# Mutating a minibinder against 2-amino-4-deoxychorismate dehydrogenase

The target is 2-amino-4-deoxychorismate dehydrogenase.

Target sequence: MKVVAFNGSPRRDGNTSILIDKVLNELKKEGITTEHIHIAGGKLRGCTACYKCFETLNNKCIIECDIINNCIEKMIEADGIILGSPTYFTDVTAEMKALIDRAGFVAKANDDILKRKVGAAVVSVRRAGGIHVFDTINHFFSINQMIGVGSDYWNLGMGLDIGDVQKDAEGLRTMELLGQNMAWILKKINE

Starting binder sequence: NEAEIRRLERRRAELQAAVARTLARIKRVAKPYREVKKQNKDGSPEAQREQARLLEQRRALSAEYRALLKELGRVKSRLERAQQ

All structures and outcomes here are computed, not measured, with each effect reflecting how a structure prediction model rates the interface.

1. L69M changes a leucine in the binder's second helix that rests against the target's Glu73, Ile76 and Glu77. The mutant is predicted to bind far better and becomes the best design so far. Met69 settles on Ile76 and the binder shifts: its Ser62 gains a hydrogen bond to target Asp111, its Arg58 moves from the backbone of target Thr56 to that of Ala109, and its Arg66 loses a bond to target Asn59. The longer side chain may allow the whole helix to sit more favorably.

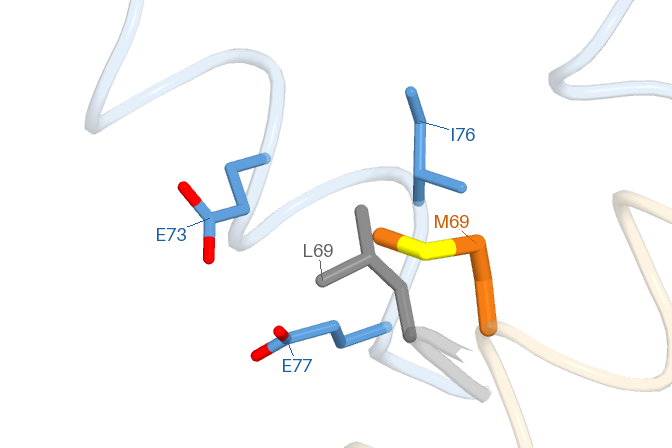
L69M, with the old side chain in gray, the new one in orange, and target Glu73, Ile76 and Glu77 in blue. Only one of the repeated predictions is pictured each time, with dashes for its possible hydrogen bonds; the discussion ignores those that don't recur across predictions.

2. With Met69 carried forward, I26N replaces a first-helix isoleucine that only grazes target Leu57. The modelled interaction gets weaker. Asn26 hydrogen-bonds to the Leu57 backbone, and binder Arg34 reaches target Glu55. An amide must shed water to enter an interface, and these contacts may not repay that cost.

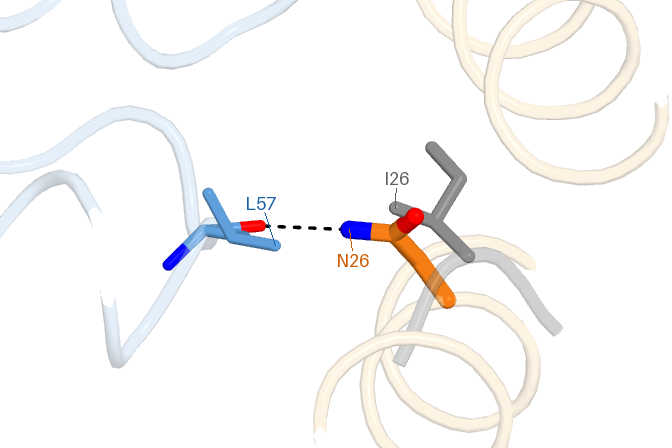
I26N beside target Leu57.

3. E80Q removes the charge from a second-helix glutamate that has no lasting contact with the target. Predicted binding is about the same, and the mutation is not kept. Gln80 finds no partner either, which probably explains why the charge matters little.

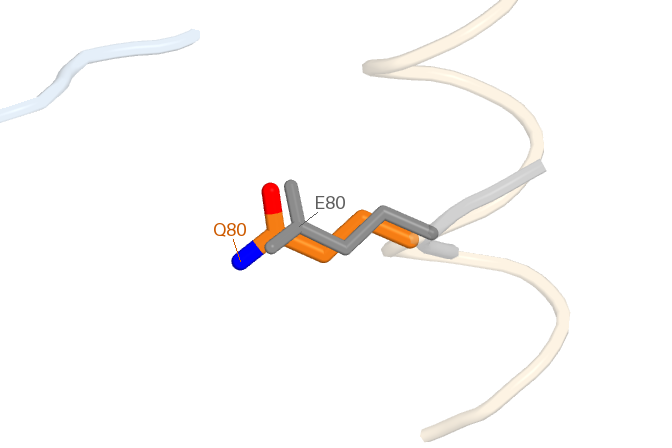
E80Q, with no target residue near enough to draw.

4. I26N/E80Q combines the two amide substitutions, at the isoleucine near target Leu57 and the glutamate that has no target partner. This pair is predicted to bind worse than the best design so far. Asn26 again bonds to the Leu57 backbone and Gln80 brushes target Thr33, while binder Ser62 loses its bond to target Asp111. The single mutants point to I26N as the likely cause.

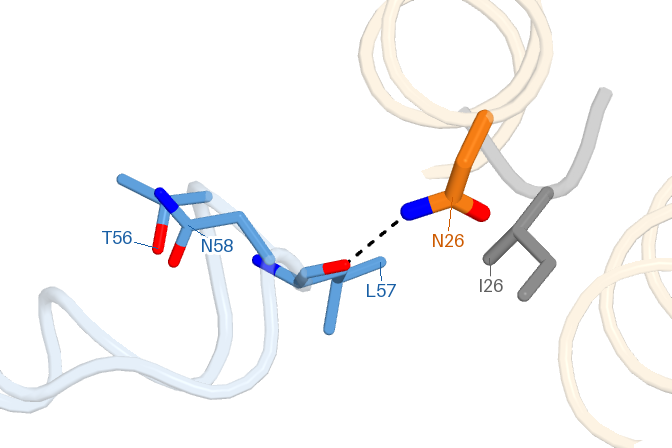
I26N with target Thr56, Leu57 and Asn58.

5. S62N/R81K alters two hydrogen-bonding residues in the second helix: Ser62 bonds to and lies against target Asp111, and Arg81 bonds to target Thr33. Together the mutations are predicted to be harmful. Asn62 keeps the bond but loses the close packing, Lys81 hardly reaches Thr33, and binder Tyr65 leaves target Ile113. These losses may outweigh a new salt bridge from binder Arg58 to Asp111.

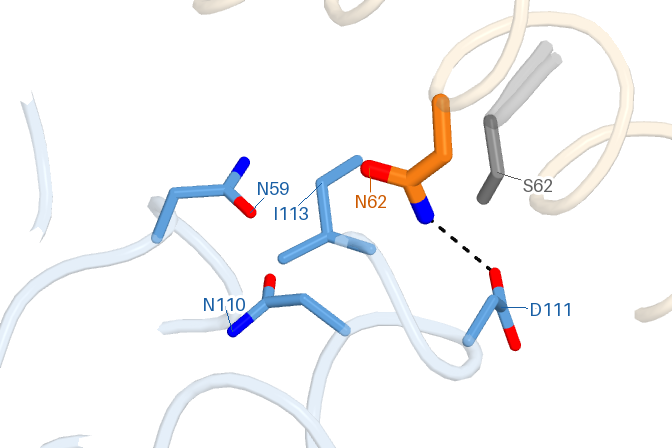
S62N among target Asn59, Asn110, Asp111 and Ile113.

6. S62N/E80Q pairs the same change at the serine facing target Asp111 with neutralization of the binder's free Glu80. The modelled interaction weakens. Asn62 still bonds to Asp111, but binder Tyr65 again comes off target Ile113, and binder Lys76 loses its salt bridge with target Glu73. Since E80Q alone appears harmless, suspicion falls on the asparagine.

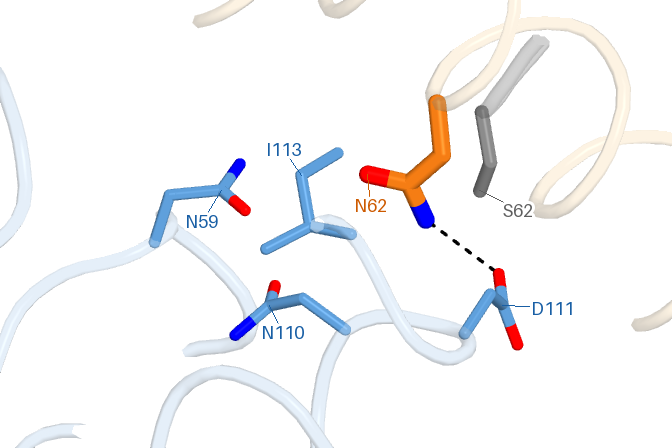
S62N and the neighboring target residues Asn59, Asn110, Asp111 and Ile113.

7. L23F/L72Y puts aromatic rings in place of first-helix Leu23, which lies against target Asn58, and second-helix Leu72, which skims target Glu77. The mutant is predicted to bind far worse. It cannot be placed reliably on the target, so its contacts are unknown. The bulky rings might crowd the interface or disturb the binder's own packing, but neither can be singled out.

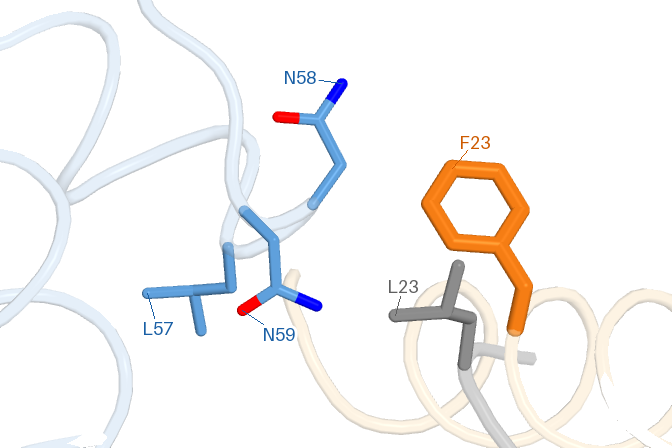
L23F with target Leu57, Asn58 and Asn59.

8. E46A/E80Q neutralizes two second-helix glutamates, neither in regular contact with the target. The pair is predicted to be harmless but brings no gain, so it is set aside. Neither new residue engages the target. Binder Arg81 loses its bond to target Thr33, suggesting that this bond is dispensable.

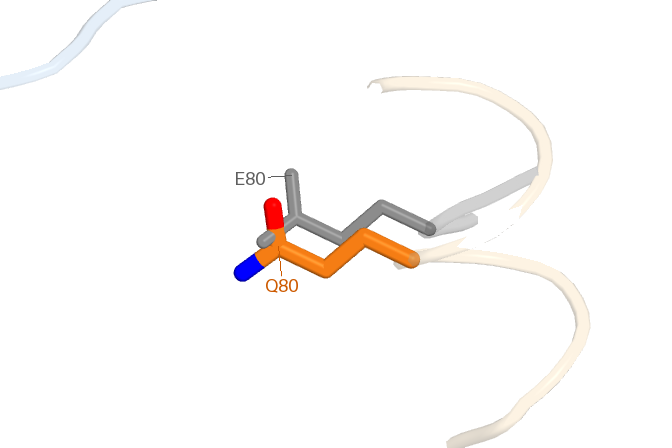
E80Q, with no target residue within drawing distance.

9. Y65R/G73K introduces two positive charges into the second helix, where Tyr65 nestles against target Asn59 and Ile113, and Gly73 lightly touches target Glu77. The modelled interaction gets much weaker, and no dependable binding arrangement emerges. Arginine may be poorly suited to the nonpolar Ile113, or lysine may not fit where glycine needs no side-chain room. This mutant cannot separate the two possibilities.

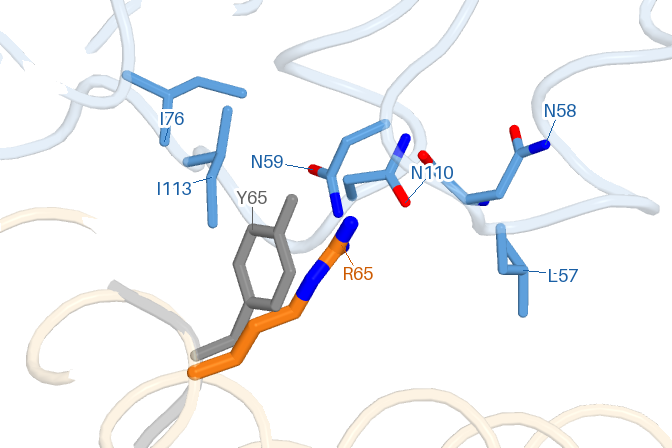
Y65R overlaid on the earlier design's pose, with target residues including Asn59, Ile76 and Ile113.

10. Y65Q/M69Y changes the binder tyrosine that covers target Asn59 and Ile113 and, one turn along, the methionine on target Ile76. Predicted binding is essentially unchanged, and the L69M design stays in place. Gln65 retains the Ile113 contact, while Tyr69 lies on Ile76 and hydrogen-bonds to Asn59. The new tyrosine may make up for the old one by reaching the same patch from another position.

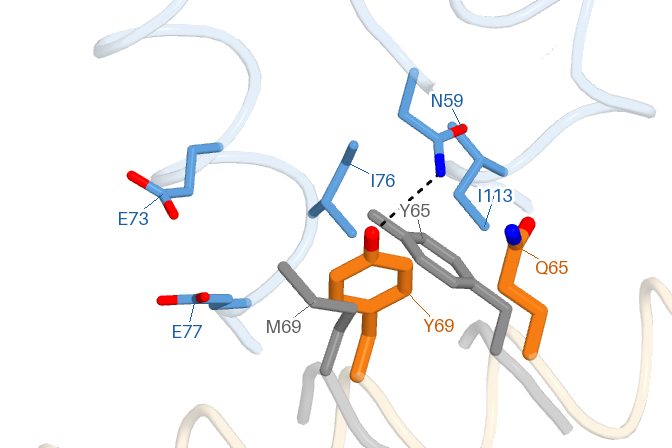
Y65Q/M69Y with target Asn59, Glu73, Ile76, Glu77 and Ile113.

11. S62N, now alone, replaces the binder serine that bonds to target Asp111. It is predicted to bind worse. Asn62 makes only glancing contact with target Asn59, Asn110, Asp111 and Ile113. In this setting, the larger side chain seems unable to reproduce serine's snug, hydrogen-bonded fit.

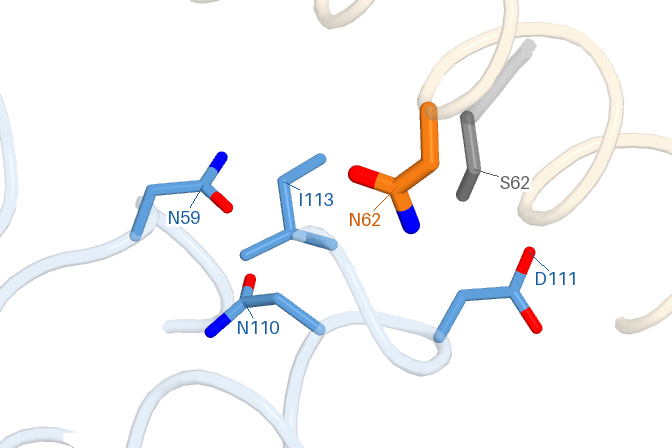
S62N near target Asn59, Asn110, Asp111 and Ile113.

12. R59Y swaps a second-helix arginine at the fringe of target Asp111 for tyrosine. The mutation is predicted to be harmful. Tyr59 has no stable target contact, and neighboring binder Arg58 gives up its packing against target Leu57 while forming a salt bridge with Asp111. Even a loosely placed positive charge may be useful near that aspartate.

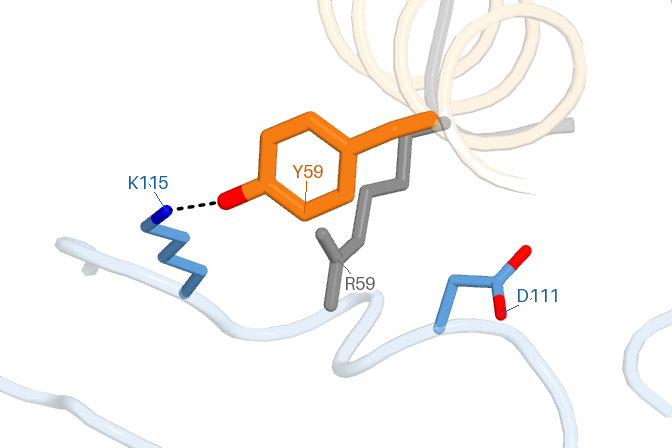
R59Y with target Asp111 and Lys115.

13. R74P replaces a second-helix arginine that forms a salt bridge with target Asp79 and a hydrogen bond with target Asn190. Predicted binding is far worse. Pro74 makes neither contact, and hydrogen bonds from binder Ser62 and Arg81 also disappear. Proline lacks the backbone hydrogen that helps hold a helix together, so distortion probably adds to the loss of the arginine.

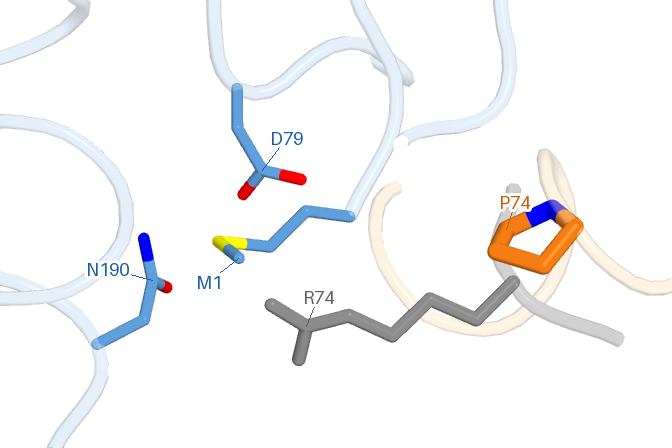
R74P with target Met1, Asp79 and Asn190.

14. Y65F/L72K removes the hydroxyl from binder Tyr65, which sits against target Asn59 and Ile113, and puts a charge at binder Leu72, just within reach of target Glu77. The result is a weaker modelled interaction. Phe65 preserves the packing, and Lys72 forms salt bridges with target Glu73 and Glu77, so the contacts do not explain the decline.

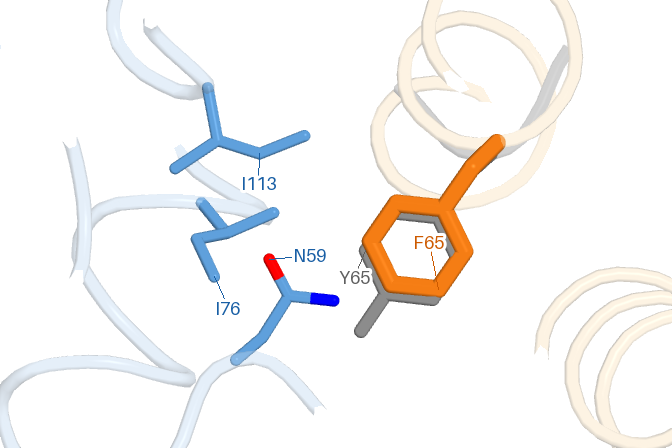
Y65F against target Asn59, Ile76 and Ile113.

15. A30V/S62N enlarges a first-helix alanine that scarcely meets target Leu57, along with the binder serine bonded to target Asp111. The mutant is predicted to bind better and becomes the best design so far. Val30 presses against Leu57, and Asn62 hydrogen-bonds to target Asn59, Asp111 and the Asn110 backbone. Binder Arg34 and Arg58 gain salt bridges with target Glu55 and Asp111, respectively. Because S62N alone is predicted to be harmful, valine's nonpolar contact may seat the binder where asparagine can satisfy its amide, although A30V is not tested alone.

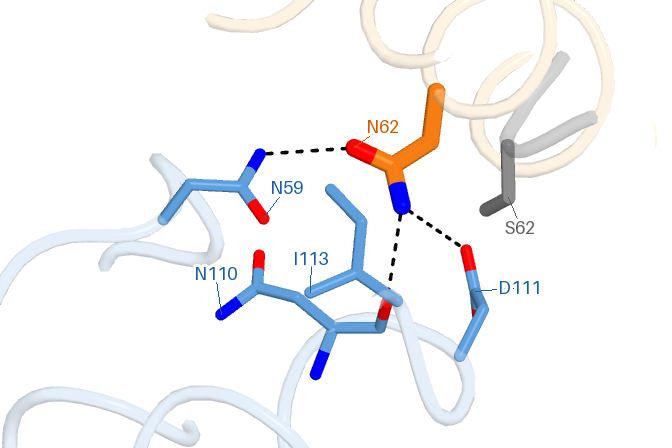
S62N surrounded by target Asn59, Asn110, Asp111 and Ile113.

16. L23Q/Q48L, added to A30V/S62N/L69M, changes first-helix Leu23, now only grazing target Asn58, and second-helix Gln48, which has no consistent target contact. The pair is predicted to be helpful and is kept. Neither new residue holds on to the target, though binder Val30 now also touches target Thr56. A small adjustment of the helices is possible, but the contacts give no clear explanation, and neither mutation can take the credit alone.

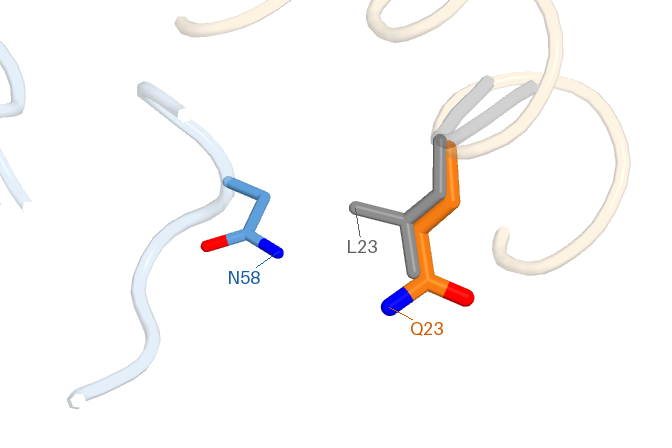
L23Q near target Asn58.

The best design overall carries L23Q/A30V/Q48L/S62N/L69M. It is predicted to bind far better than the starting binder, and its interface is modelled with confidence.

Final binder sequence: NEAEIRRLERRRAELQAAVARTQARIKRVVKPYREVKKQNKDGSPEALREQARLLEQRRALNAEYRALMKELGRVKSRLERAQQ

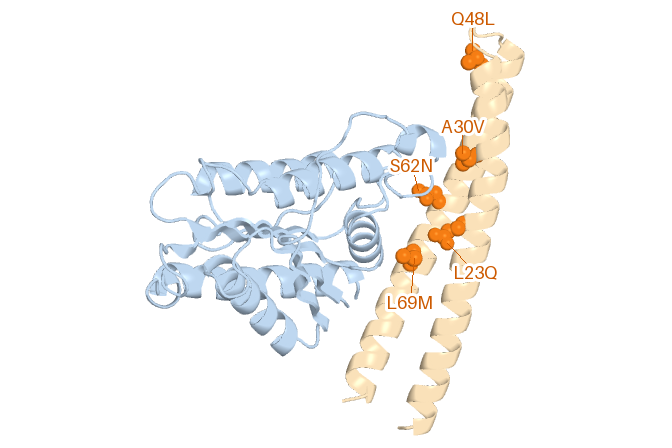
The final complex, with the target in pale blue, the binder in pale orange, and side chains that differ from the start as orange spheres.

The predictions favor a binder whose second helix covers target Ile76 and Ile113 with large, uncharged side chains. Binder Tyr65 and Met69 do this, and the Gln65 and Tyr69 pair does about as well. On the first helix, they favor a compact nonpolar valine at position 30, against target Thr56 and Leu57. Binder position 62 needs a hydrogen-bond partner for target Asp111, with asparagine favored over serine only when accompanied by Val30.

Around this center, the favored design sets positive charges opposite the target's acids: binder Arg34 meets Glu55, Arg58 and Arg59 meet Asp111, Arg74 meets Asp79, and Lys76 meets Glu77. The charges at binder positions 46 and 80 seem to matter little.

In the binder, the predictions argue against proline at 74, tyrosine at 59 and asparagine at 26, and against the pairs L23F/L72Y, Y65R/G73K and Y65F/L72K. An added hydrogen bond or salt bridge does not ensure better predicted binding, and a mutation that is disfavored alone can be worth retrying alongside another.